# Interface edits in a minibinder against a Campylobacter thermonuclease family protein

## The starting design

The target was a thermonuclease family protein from Campylobacter, possibly a single domain of it, and the binder was a 69-residue miniprotein.

Target sequence: MILQDKQQIKVRLFGIDAPELKQPYGKKSKQFLANLIAGEVVEVEENGKDRYKRTLGIIHFKGQDINAQMVLNGYAWAYVKYSRIYVDQEKTAREKKRGLWQSSNPTPPWKWRKR

Starting binder sequence: MRGFYLVLSEKMFKVFKKEYGLKVDYDSESAQDFEAAYPVSKEKAAEIISLKSGSSEERIERIKEIFKQ

Modelled complex:
């Protein structure tokens, strides 16, 4: 038996910012993503690597943009500091009070990290 | 540019770590923004996608066999 590539990587979801694990909805966000793609083969539209060798990308699975699904269903913010690609999905999630938007004033992760 | 990746589940991580000594960090500080993934060739991706049925454990064993190739 030959294993040719033993190196796992982290794929960072481009254009979104999900709650931190200790933040409200953090575990739910992780579980939502895992329910969609854990154990599956996905196609990643790669947008380079950061200095820590994390692959930045948009995940495609079963004809769906998974990054968009995270935002559309209220499990992440559109990360507009880096891209406006998912702002419409966030608007929909807010209007329909999905996921984390069931709370009246959820703290975004970039502010949570400054606490 | 697009590539194929096997996204590791917790069960798969335990099996791959034990069998191949893989290091997968499920407790990273930003885990919900990241998935531990394993790049796969287009050929291996097609084989894994073609797996149709069986228990989660049976599927994981089949994927292990594909990775042995």
């Amino acid at each position: 038996m030959i294993l040719q590539d033993k190196q796992q990587i982290k794929v960072r979801l481009f254009g979104i910012d999900a709650p931190e694990l200790k933040q409200p909805y953090g575990k739910k966000s992780k579980q939502f993503l895992a329910n969609l793609i854990a154990g599956e083969v996905v196609e990643v539209e790669e947008n380079g690597k950061d200095r820590y060798k994390r692959t930045l990308g948009i995940i495609h699975f079963k004809g769906q943009d998974i990054n968009a699904q995270m935002v559309l269903n209220g499990y992440a913010w559109a990360y507009v500091k880096y891209s406006r690609i998912y702002v419409d999905q966030e608007k929909t999630a807010r209007e329909k009070k999905r996921g984390l938007w069931q709370s009246s004033n959820p703290t975004p992760p970039w502010k949570w990290r400054k606490r | 540019m697009r590539g194929f990746y096997l996204v590791l589940s917790e069960k798969m991580f335990k099996v791959f770590k034990k069998e191949y000594g893989l290091k997968v960090d499920y407790d990273s500080e930003s885990a919900q923004d990241f998935e531990a993934a394993y790049p796969v060739s287009k050929e291996k991706a097609a084989e894994i996608i073609s797996l149709k049925s069986g228990s989660s454990e049976e599927r994981i064993e089949r994927i292990k066999e594909i990775f042995k190739q």

All structures and outcomes were computed, and none was measured experimentally.

The binder's first strand paired with the target through backbone hydrogen bonds, running from target Gly39 to Glu46. Binder Phe4, Ile48 and Ile49 gathered around target Val41. A long binder loop crossed the target's surface near Val11, Arg12 and Leu13, then led into a second strand beside target Gln7 to Ile9.

Each candidate was built on the incumbent, the best design so far, and compared with it. Edits were carried forward only when a candidate became the incumbent.

## The long loop and adjoining strands

The first candidate, Q32E/F34Q/Y38E, was predicted to weaken binding. Binder Gln32 had rested on target Ala18 to Glu20 and Lys30, whereas glutamate only grazed Glu20, possibly because of their like charges. Gln34 gave up the phenylalanine's contacts with target Lys10 and Val11 but reached Arg54, and Glu38 lost the tyrosine's packing and hydrogen bond. No single edit could be blamed.

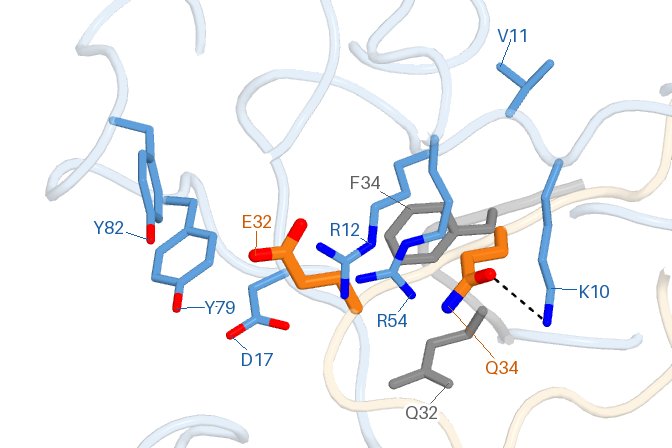
Q32E and F34Q near target Lys10, Val11, Arg12 and Arg54, with the old binder overlaid on the new pose, old side chains in gray, new ones in orange and target residues in blue. Only one of the repeated predictions is pictured each time, with dashes for its possible hydrogen bonds; the text goes by what most predictions agree on, which may be fewer bonds.

E35D left predicted affinity essentially unchanged. The shorter aspartate lost a backbone hydrogen bond to target Val11 and packing against target Leu33. A new salt bridge from binder Asp27 to target Lys30 may have compensated.

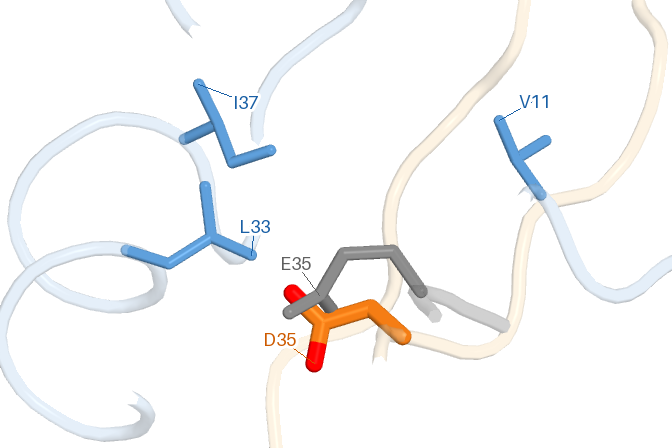
E35D beside target Val11, Leu33 and Ile37.

With S30M, the modelled interface was no better or worse. The binder's serine had no lasting target contact, and methionine merely brushed target Leu21 and Lys30, apparently burying little of its hydrophobic side chain.

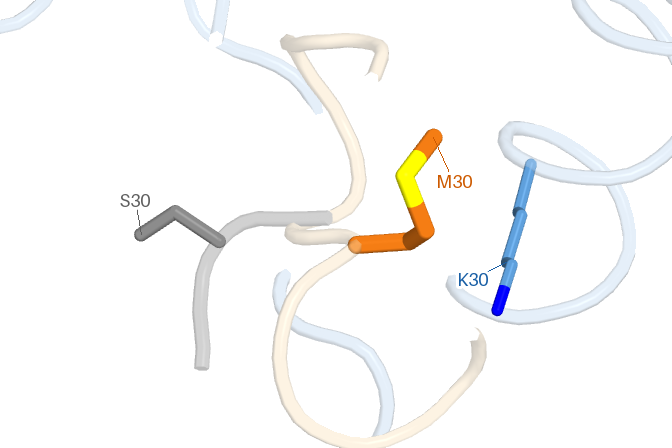
S30M near target Lys30, with the old binder overlaid on the new pose.

R2Q/K23H/F34E was about as likely to bind as the incumbent, by the model. Binder Gln2 lost the arginine's salt bridge to target Glu45, and His23 made no lasting contact. Glu34 traded packing on target Val11 and Arg12 for a salt bridge to Arg54, so gains and losses may have cancelled.

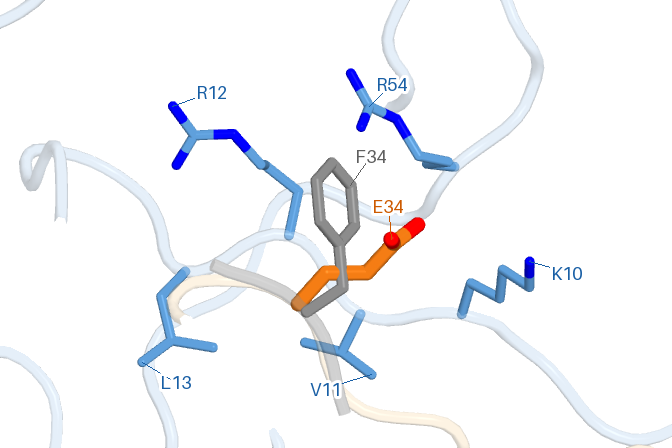
F34E among target Lys10 to Leu13 and Arg54.

## Around target Ala38 to Val41

The modelled interface deteriorated with L6I/Y26F/P39E. Binder Ile6 settled against target Val41, but Phe26 lost the tyrosine's faint contact with target Lys30, and Glu39 remained peripheral. Elsewhere, binder Asp33 lost its backbone bond to target Leu13, and binder Lys44 approached the like-charged target Lys6. These indirect changes may have contributed.

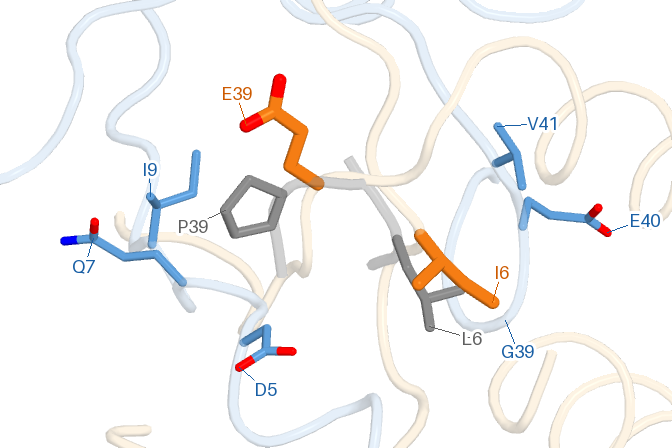
L6I and P39E with target Asp5, Gln7, Ile9 and Gly39 to Val41.

S9P was expected to reduce affinity. Proline kept the serine's contact with target Ala38 and added Gly39, while binder Phe34 came away from target Lys10. The extra local contact did not explain the decline, though a bulkier, more constrained residue may have fitted poorly just after the paired strand.

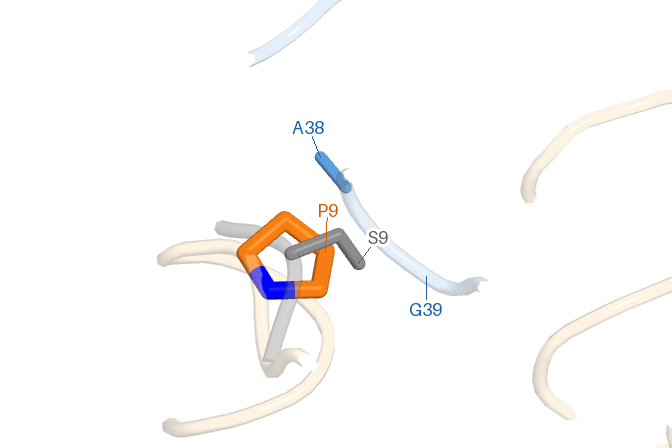
S9P against target Ala38 and Gly39.

## The second strand and the loop leading into it

With F13H/A31G/Y38I the modelled interface improved, and this candidate became the incumbent. Binder His13 and Gly31 made only glancing contacts, and Ile38 lost the tyrosine's packing and its hydrogen bond to the target Lys6 backbone. Binder Asp33 also moved away from the like-charged target Asp17. Relief of that repulsion, or a more flexible loop, might have helped, but no edit was tested alone.

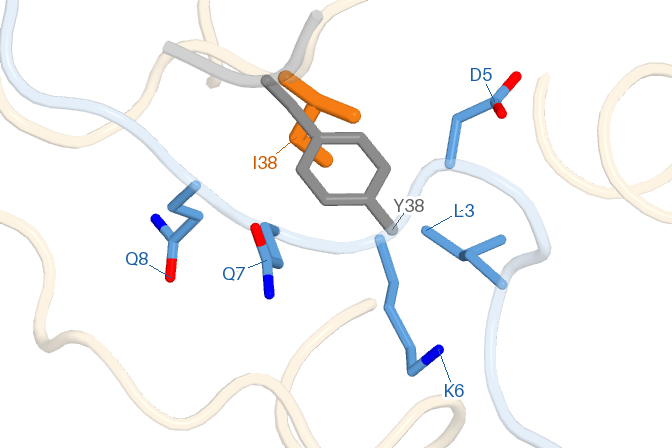
Y38I beside target Leu3 and Asp5 to Gln8.

S30N made no appreciable difference to predicted binding. The binder's asparagine skimmed target Leu21 where serine had skimmed Lys30, again suggesting an exposed position.

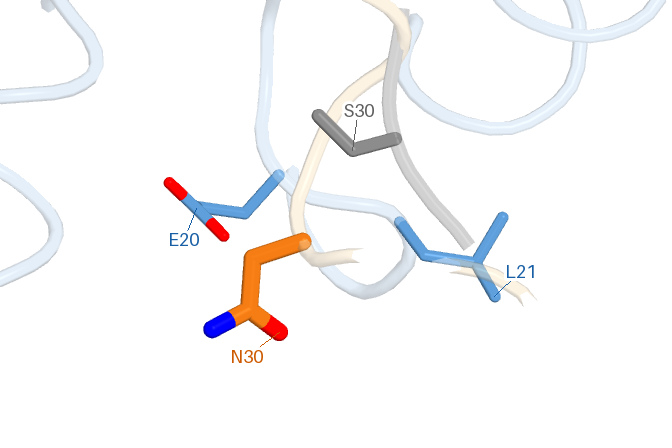
S30N near target Glu20 and Leu21, with the old binder overlaid on the new pose.

Expected affinity also held steady with Q32K. The binder's glutamine was only loosely engaged in this incumbent, whereas lysine packed on target Arg12, Asp17 and Ala18, bonded to the Leu13 backbone and formed a salt bridge with Glu20. Its proximity to the positively charged target Arg113 may have offset these gains.

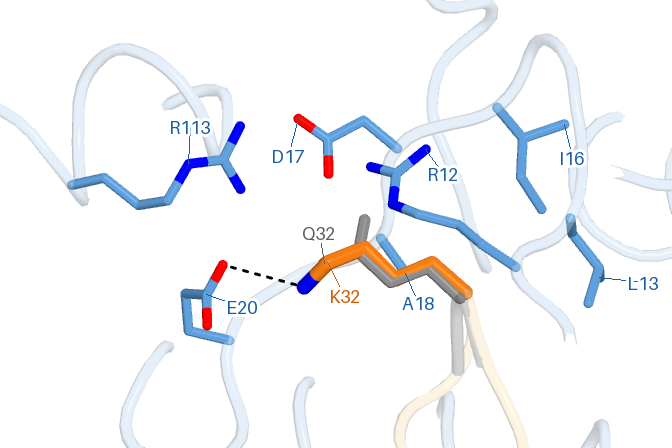
Q32K among target Arg12, Leu13, Asp17, Ala18, Glu20 and Arg113.

## The first strand and peripheral positions

G3S neither improved nor worsened the modelled interface. The binder's serine kept the backbone bond to target Val44 and added a hydrogen bond to Glu46. Such a bond may gain little if it simply replaces one to water.

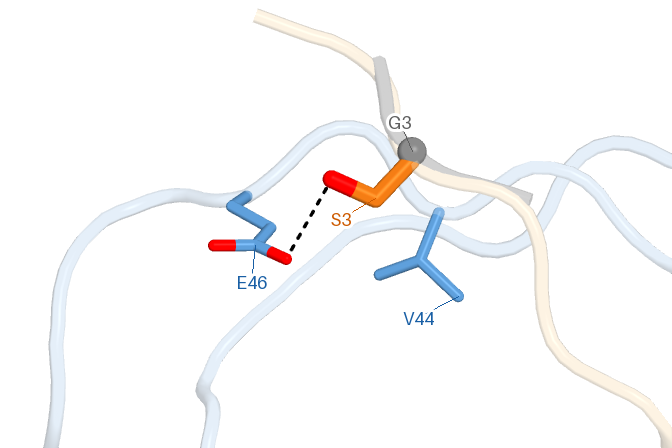
G3S beside target Val44 and Glu46.

Y5F/E29D/D33S was predicted to bind much like the incumbent. Binder Phe5 lost the hydroxyl's bond to target Glu46 but kept the ring's packing on Ile9 and Val44. Binder Asp29 loosened contact with target Leu21, and Ser33 gave up a salt bridge to target Arg54. Neither lost polar interaction appeared essential in this combination.

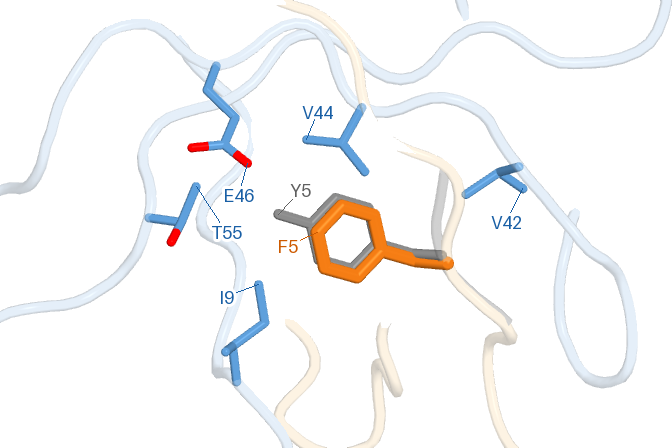
Y5F with target Ile9, Val42, Val44, Glu46 and Thr55.

For L8V/S30A/K68E, the predicted likelihood of binding stayed level. Binder Val8 was as marginal as the leucine had been, Ala30 made no lasting contact, and Glu68 leaned on target Met1. All three positions seemed to lie at the rim of the interface.

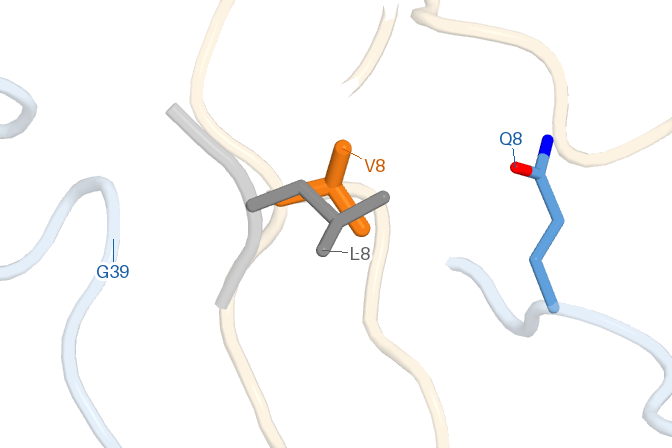
L8V near target Gln8 and Gly39.

## The loop and the target surface from Lys10 to Ala38

E35D, applied to this incumbent, again left predicted binding unchanged. Aspartate lay against target Lys10, which glutamate had only grazed, so either acid seemed acceptable beside that lysine.

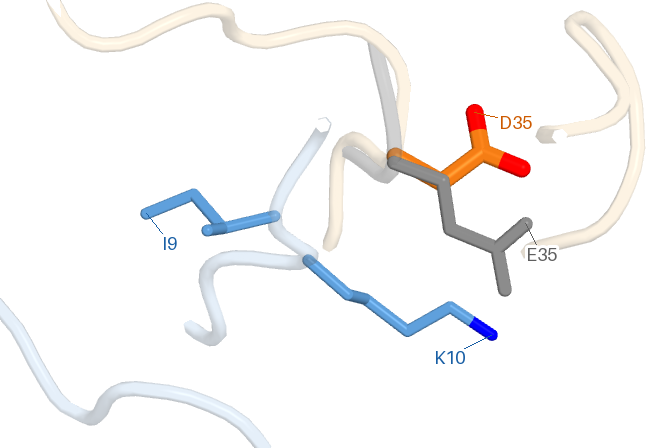
E35D beside target Ile9 and Lys10.

D33G was predicted to strengthen binding greatly, and it became the incumbent. The binder's aspartate had packed on target Arg12 and formed a salt bridge with Arg54, while glycine just brushed target Val11, Leu13 and Leu33. The gains appeared elsewhere: binder Tyr26 formed a backbone hydrogen bond to target Lys30, and binder Phe16 and Leu22 met target Leu3, which binder Phe67 had left. Glycine's backbone freedom probably let the loop settle differently. Removing the charge seemed an insufficient explanation, since the candidate carrying serine here had shown no gain.

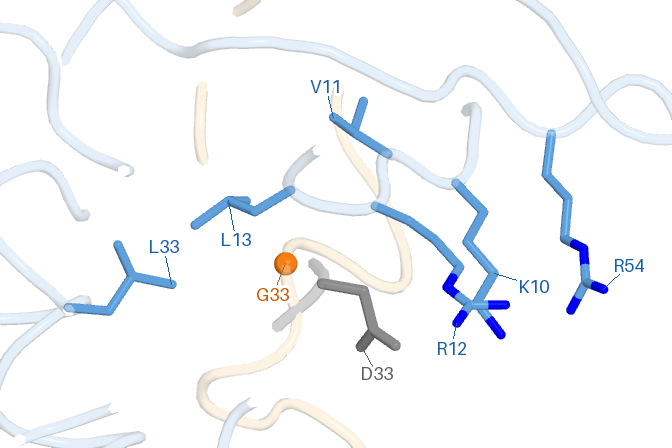
D33G with target Lys10 to Leu13, Leu33 and Arg54.

On this background, Q32K was expected to reduce affinity. Binder Gln32 was now well seated, hydrogen bonding to target Asp17 and the backbones of Leu13 and Ala18. Lysine kept the backbone bonds and formed salt bridges with target Asp17 and Glu20, but it again approached Arg113, and binder Tyr26 lost its hold on target Lys30. The previously neutral edit may have cost more because it now disturbed a better-fitted loop.

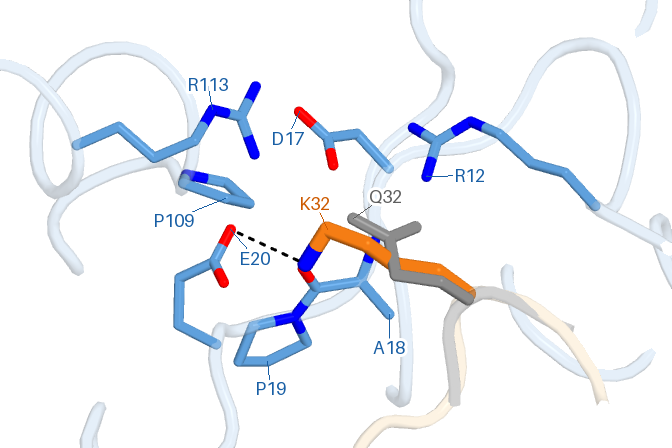
Q32K among target Arg12, Asp17 to Glu20, Pro109 and Arg113.

S9T made the design less likely to bind, by the model. Threonine touched target Ala38 as serine had, but binder Phe16 and Leu22 lost target Leu3, and binder Tyr26 lost its bond to target Lys30. As with proline, added bulk here may have shifted the binder slightly.

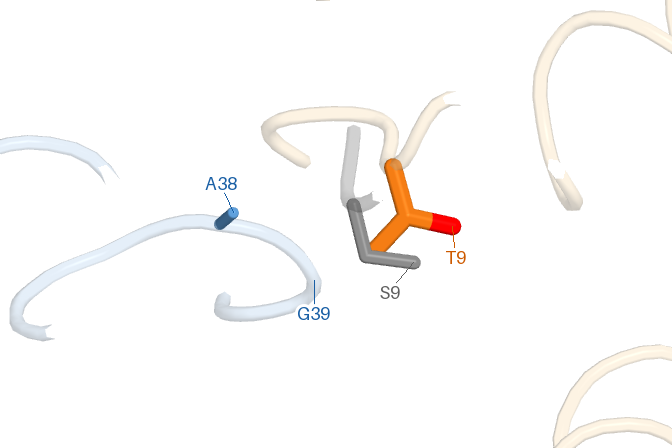
S9T against target Ala38 and Gly39.

G3S/E29P/E35D was predicted to weaken binding. Binder Ser3 again bonded to target Glu46, and Asp35 stayed against target Lys10 without the glutamate's salt bridge. Pro29 lay on target Leu33, Ala34, Ile37 and Ala38, away from the glutamate's former site near Leu21, while binder Tyr26 and Gln32 lost backbone bonds to the target. Proline may have redirected the loop, as the other two edits had been neutral alone, though on earlier incumbents.

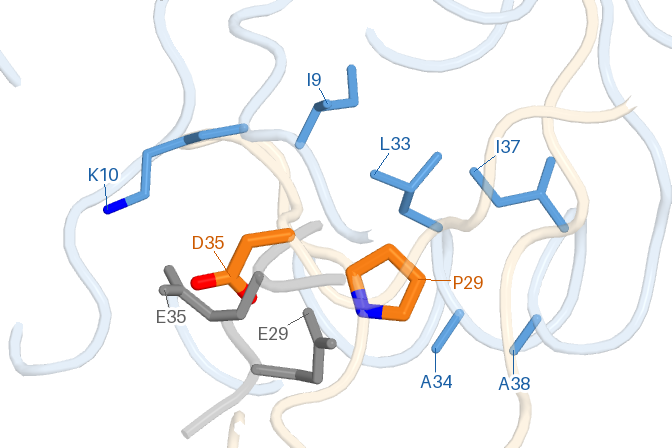
E29P and E35D with target Ile9, Lys10, Leu33, Ala34, Ile37 and Ala38, with the old binder overlaid on the new pose.

## The resulting interface and what the predictions favor

The best design carried F13H/A31G/D33G/Y38I. It had a confidently modelled interface and was predicted to bind far better than the starting design.

Final binder sequence: MRGFYLVLSEKMHKVFKKEYGLKVDYDSESGQGFEAAIPVSKEKAAEIISLKSGSSEERIERIKEIFKQ

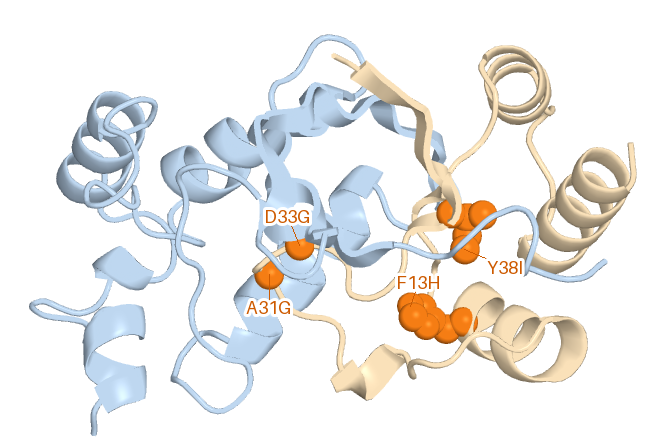
The final complex, with the target in pale blue, the binder in pale orange and side chains that differ from the start as orange spheres.

The predictions favored retaining backbone pairing on both sides of the site, from the binder's first strand to target Gly39 through Glu46 and from binder Ala37 to target Ile9. Hydrophobic binder residues covered target Val41 (Phe4, Ile48 and Ile49), Ile9 and Val44 (Tyr5), and Leu3 (Phe16, Tyr20 and Leu22). Binder Arg2 and Arg59 complemented the target's acidic Glu43, Glu45 and Glu40. Most of these positions were never varied, so their importance was inferred from contacts alone.

The clearest preference was for glycine at binder position 33. In the final loop, the neutral Gln32 hydrogen bonded around target Asp17, and Glu35 paired with target Lys10. Binder Phe34 had taken over the backbone bond to target Val11 and sat among target Val11, Leu33, Ile37 and Ile59, a setting suited to a large hydrophobic side chain. Binder position 9 favored the small serine, whereas position 30 tolerated varied side chains before the D33G edit.

The predictions argued against proline or threonine at binder position 9, lysine at 32 once the loop was seated, and possibly proline at 29. Overall, they favored a well-fitted loop backbone over additional salt bridges.